# Substitutions in an antibody Fv against a Tessaracoccus monooxygenase

The starting Fv covered a largely helical surface of an antibiotic biosynthesis monooxygenase from Tessaracoccus, where exposed leucines and a proline lay beside a lysine and a glutamine. All structures and binding outcomes here were computed, and none was measured.

Target sequence, possibly one domain of the protein: MITFIRFRNGDELLTELEAVAEYWRTKPGNISVELVRSVDEPSLMALIGRWENIGSYRRALGGQEGKLLLTPVLLHAVDEPTAYLPLGEAEAPLTF

Starting Fv: VH: EVKLHQSGAELVNPGASVKISCKAPGYTPTNNFIEWVKQRPGHGLEWIGEIDLSNGETNYNEKFKDKATFTADTSSNTAYMQLSSLTSDDSAVYYCAKDLFVYWGQGTTVTVSS VL: DIELTQSPSSMYASLGERVTITCKASQDVDNNINWFQQKPGKSPKTLIYHAKFLFDGVPSRFSGSGSGQDYSLIISSLEFEDMGIYYCLQHSPSSATFGGGTKLELK

Binder residues carry a VH or VL label, with sequential numbering along each chain, and unlabelled residues belong to the target. Each round was compared with the current lead, initially the starting Fv.

## Round 1: VL S94→N

VL S94→N, in CDR-L3, ranked about level with the start. The serine hydrogen-bonded to Q64 through its backbone. Asparagine kept that bond and added side-chain bonding and packing with Q64, but these brought no clear advantage, so the serine stayed.

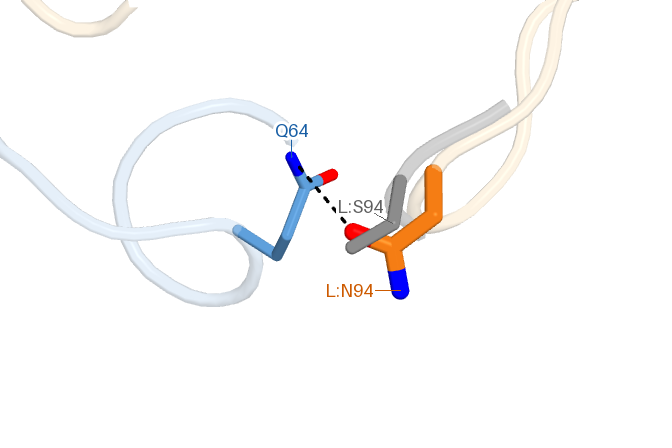
VL S94→N beside Q64, with the old side chain in gray, the new one in orange and target residues in blue. Only one of the repeated predictions is pictured each time, with dashes for its possible hydrogen bonds; the text goes by what most predictions agree on, which may be fewer bonds.

## Round 2: VH F33→G + VH E50→A

VH F33→G + VH E50→A ranked worse. In CDR-H1, the phenylalanine had lain against G63, Q64 and K67, while the CDR-H2 glutamate had hydrogen-bonded to Q64 and formed a salt bridge with K67. The variant could not be placed confidently on the target. Removing both a ring and a charge probably undermined the site around K67, though their effects could not be separated. The pair was dropped.

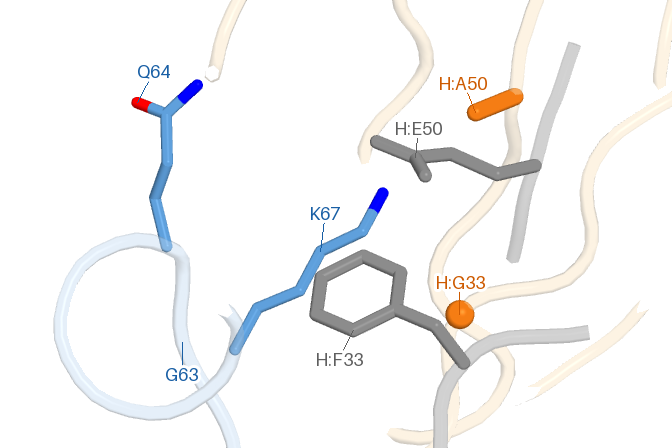
VH F33→G + VH E50→A with G63, Q64 and K67.

## Round 3: VH N31→D + VL F53→S

Predicted affinity was higher with VH N31→D + VL F53→S, and the pair entered the lead. The CDR-H1 aspartate preserved the asparagine's packing on K67 and hydrogen bond to T71, and added a backbone bond to T71. In CDR-L2, the phenylalanine had made no stable contact, and the serine only grazed H76. Elsewhere, VH Y27 gained contacts with I54 and E91, and VH P29 with I5. Negative charge near K67 may have helped, but neither substitution was tested alone.

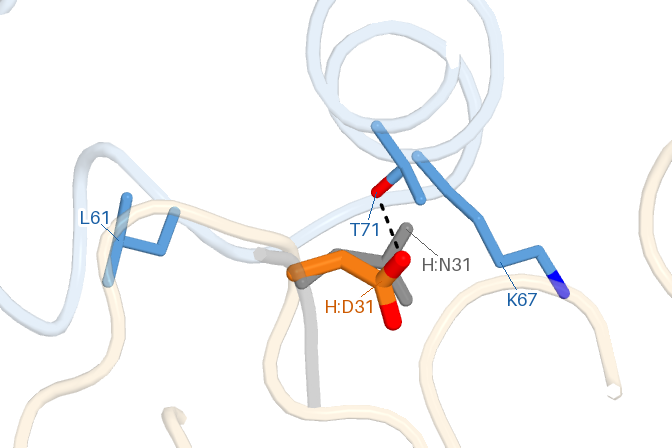
VH N31→D with L61, K67 and T71.

## Round 4: VH T30→Y + VH F33→D + VL S94→N

VH T30→Y + VH F33→D + VL S94→N ranked below the current lead and was discarded. At VH 30 in CDR-H1, packing moved from T71 and L74 to L74 and L75. VH D33 formed a salt bridge with K67 but gave up the ring's contacts with G63 and Q64. VL N94 lost hold of Q64, and VH Y27 lost I54, R58 and E91. The new charge pair apparently did not offset these losses, for which no single substitution could be blamed.

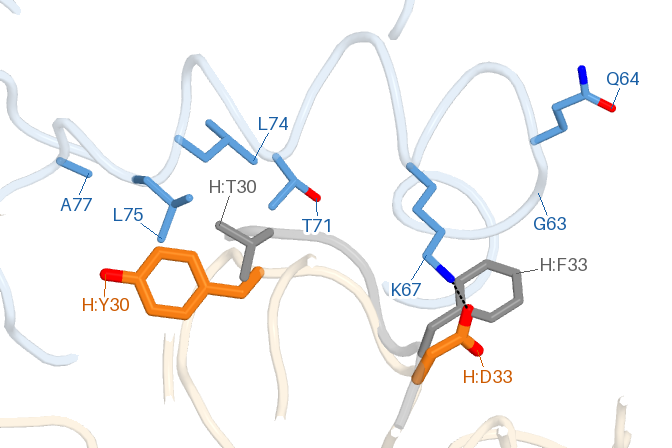
VH T30→Y + VH F33→D with G63, Q64, K67, T71, L74, L75 and A77.

## Round 5: VH T30→G

VH T30→G was predicted to improve binding and was carried forward. The threonine had packed against T71 and L74, whereas glycine only brushed those residues and L61. Contacts alone did not explain the gain. Glycine may have relieved crowding or allowed CDR-H1 a more favorable backbone shape.

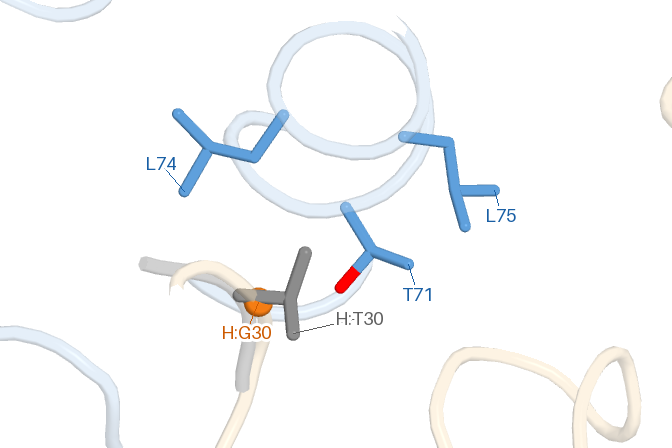
VH T30→G with T71, L74 and L75.

## Round 6: VH N32→E

With VH N32→E, predicted affinity was much higher, and this variant became the current lead. The CDR-H1 asparagine had hydrogen-bonded to the backbone of R58, packed on L61 and shared a backbone-to-backbone bond with it. Glutamate traded those bonds for a salt bridge with R58 while packing against R58, L61 and G62. Its extra length and negative charge probably let it engage the arginine's charged tip.

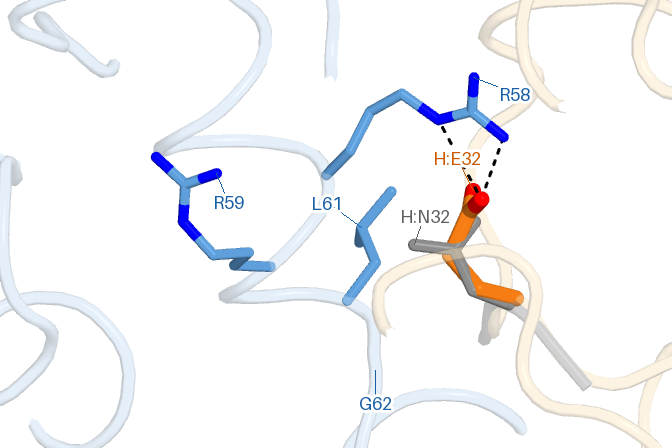
VH N32→E with R58, R59, L61 and G62.

## Round 7: VL S94→N

On the updated lead, VL S94→N left the ranking essentially unchanged. Serine was by then bonding to Q64 through both backbone and side chain, and asparagine did the same with some added packing. Either small polar residue seemed adequate, and serine was retained.

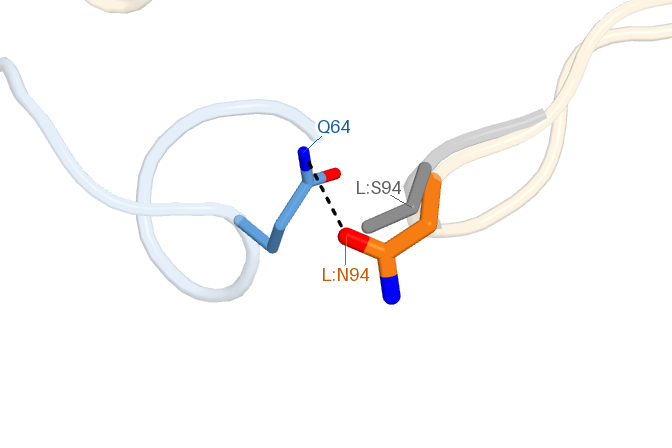
VL S94→N beside Q64.

## Round 8: VH D52→S + VH S54→Y

VH D52→S + VH S54→Y, both in CDR-H2, ranked far worse and were not kept. The aspartate's hydrogen bond to the G63 backbone disappeared. VH S54 had lightly touched R58, R59, G62, G63, L94 and F96, whereas the tyrosine packed on R58. The pose shifted, and VH Y27 exchanged I54, R58 and E91 for E80 and P81. The lost bond, a bulky ring in a confined space, or both could have displaced the Fv.

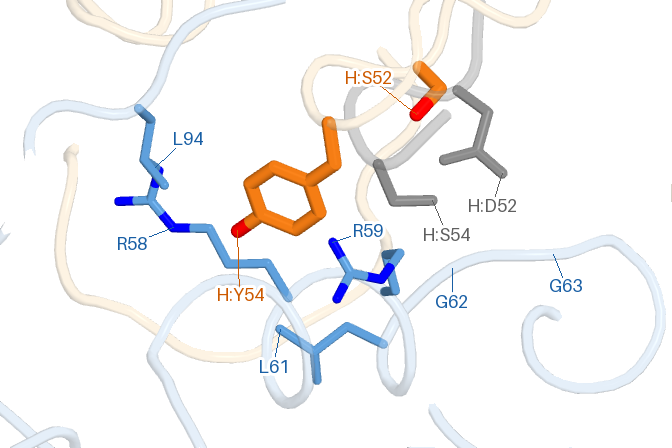
VH D52→S + VH S54→Y with R58, R59, L61, G62, G63 and L94.

## Round 9: VH V102→G

VH V102→G, in CDR-H3, was predicted to impair binding severely. Valine had rested on L75, and glycine made no lasting contact. The Fv shifted, breaking contacts from VH Y27 to E91 and from framework VH T74 to L94 and F96. The valine, which stayed, probably steadied the pose through hydrophobic packing or by restraining its loop.

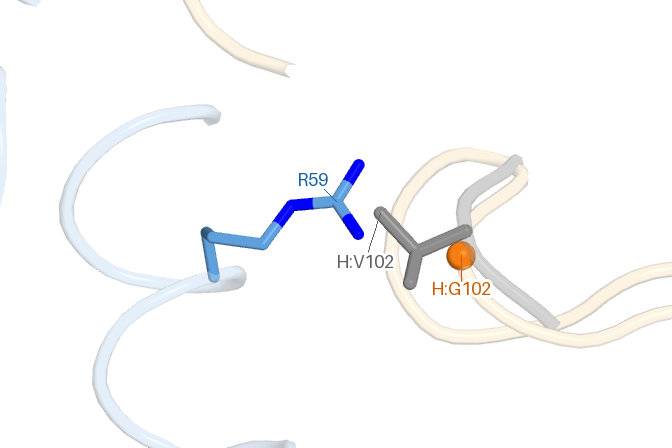
VH V102→G with R59, the old binder laid onto the new pose.

## Round 10: VH Y27→F + VH F33→Y + VL H91→Y

VH Y27→F + VH F33→Y + VL H91→Y ranked higher, and all three were adopted. In CDR-H1, VH F27 gave up the hydrogen bond to E91, kept I54, R58, A83 and the backbone bond to T82, and added packing on M1 and Y57. VH Y33 preserved the ring's contacts and bonded to the Q64 backbone. In CDR-L3, VL Y91 packed against L68, which the histidine had scarcely reached.

Elsewhere, VL Y49 gained packing on H76, VL H50 on P72, and VL P93 a backbone bond to K67, while VH E50 and VL S94 lost their bonds to Q64. Fuller hydrophobic packing may have outweighed the lost bonds, but the gain belonged to the set as a whole.

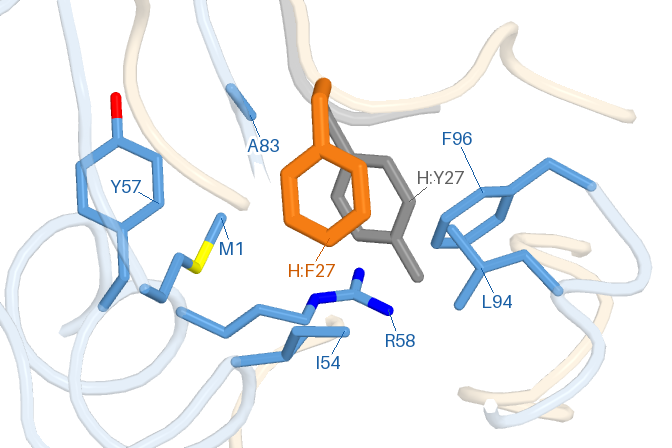
VH Y27→F with M1, I54, Y57, R58, A83, L94 and F96.

## Round 11: VH G30→S

VH G30→S ranked lower, leaving glycine in place. Both residues only skimmed L61, T71 and L74, but with serine, VH Y103 lost its packing on L75. Since threonine had also ranked below glycine, this position seemed to favor having no side chain, for reasons of space or backbone geometry.

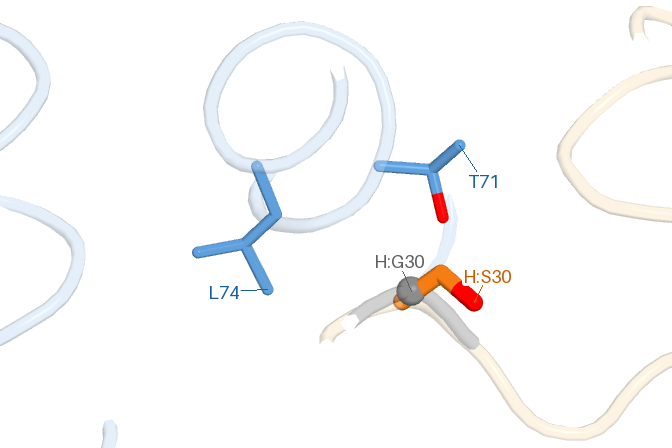
VH G30→S with T71 and L74.

## Round 12: VH L53→P

Predicted affinity was lower with VH L53→P, which was set aside. The CDR-H2 leucine had made only glancing contact with R58, and proline made no steady contact, although VH E32 gained a backbone bond with L61. These small differences did not account for the decline. Proline's rigid ring may have strained the loop.

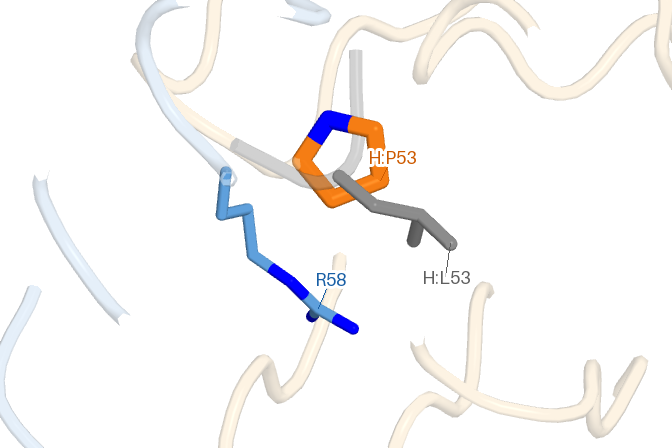
VH L53→P beside R58.

## Round 13: VH P29→L + VL S53→L

VH P29→L + VL S53→L ranked much lower and were rejected. In CDR-H1, leucine kept the proline's contacts with I5 and L74 but lost T82. VL L53 packed on L13, where serine had only grazed H76. VH F27 lost I54 and its bond to T82, and VH E32 lost L61. New bonds to Q64 from VH Y33 and VH E50, and VL Y49 packing on P72, did not compensate. The proline may have held CDR-H1 in shape, although it was never replaced alone.

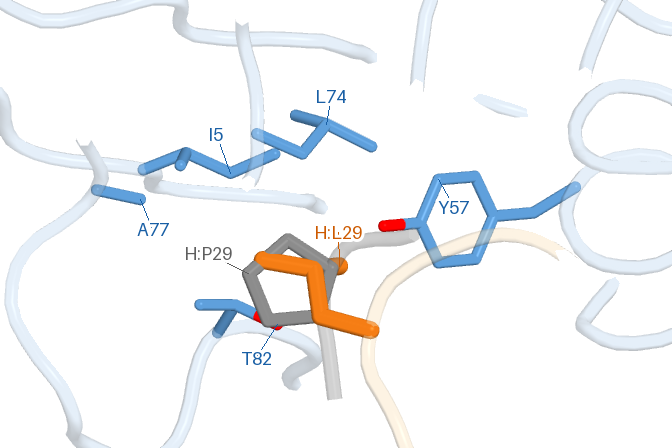
VH P29→L with I5, Y57, L74, A77 and T82.

## Round 14: VL N32→D

VL N32→D, in CDR-L1, ranked far below the current lead and was dropped. Asparagine had packed on L68. With aspartate, the Fv took a different pose, in which this residue formed a salt bridge with R59 and touched F96. A charge was probably poorly tolerated against the leucine, and the new salt bridge came at the expense of the established arrangement.

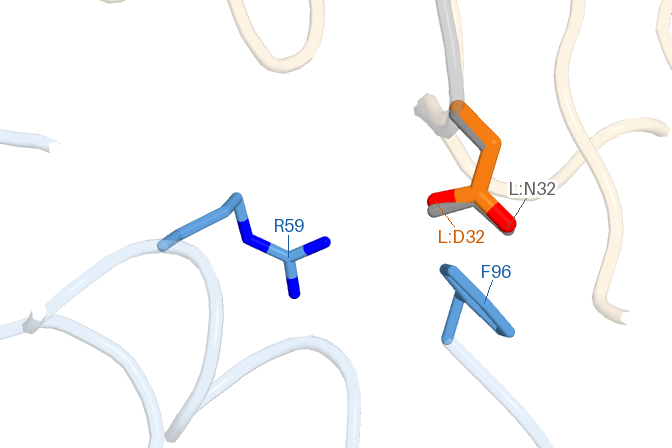
VL N32→D with R59 and F96, the old binder laid onto the new pose.

## Round 15: VL Y49→F

The framework substitution VL Y49→F made no appreciable difference to predicted affinity. Phenylalanine kept the packing on L75 and H76 but lost the hydrogen bond to H76, suggesting that the hydroxyl contributed little. The tyrosine was retained.

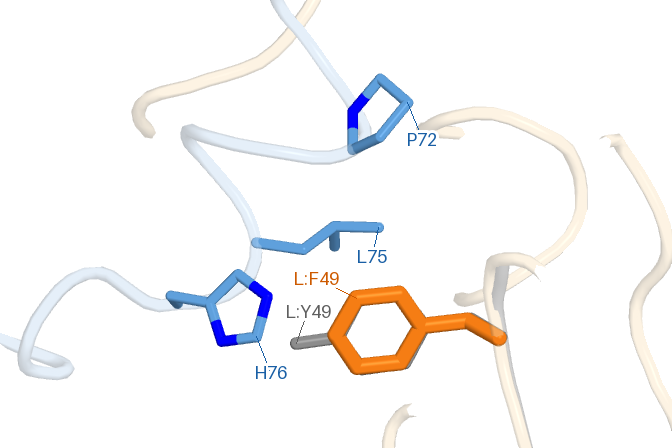
VL Y49→F with P72, L75 and H76.

## The resulting design

The best design was the lead from round 10, carrying VH Y27→F + VH T30→G + VH N31→D + VH N32→E + VH F33→Y + VL F53→S + VL H91→Y. It ranked far better than the start, and its interface was predicted with confidence.

Final Fv: VH: EVKLHQSGAELVNPGASVKISCKAPGFTPGDEYIEWVKQRPGHGLEWIGEIDLSNGETNYNEKFKDKATFTADTSSNTAYMQLSSLTSDDSAVYYCAKDLFVYWGQGTTVTVSS VL: DIELTQSPSSMYASLGERVTITCKASQDVDNNINWFQQKPGKSPKTLIYHAKSLFDGVPSRFSGSGSGQDYSLIISSLEFEDMGIYYCLQYSPSSATFGGGTKLELK

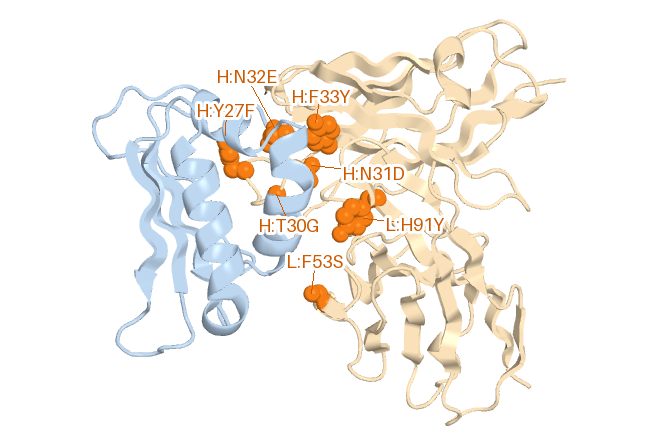
The whole final complex, with the target in pale blue, the binder in pale orange and side chains that differ from the start as orange spheres.

## What the target favors

The predictions favored acidic side chains facing the target's basic residues: VH E32 against R58, the clearest single gain, and VH E35 and VH E50 against K67. VH D31 bonded to T71, and VH D52 to the G63 backbone.

Around these, the favored designs placed rings and nonpolar side chains. VH F27 lay against M1, I54, Y57 and A83, VH Y33 across G63, Q64 and K67, and VL Y91 on L68. VH L100 covered T71 and P72, while VH V102, VH Y103 and an aromatic at VL 49 met L75. Glycine suited VH 30, next to the proline retained at VH 29.

The predictions argued against adding a side chain at VH 30, removing the one at VH 102, placing proline at VH 53, or putting negative charge at VL 32 beside L68. With less certainty, because they came in combinations, they also disfavored losing the VH 33 ring, VH P29, VH E50 or VH D52, and adding bulk at VH 54. Extra contacts with Q64 offered no clear predicted benefit, and new salt bridges did not rescue variants that lost the surrounding packing.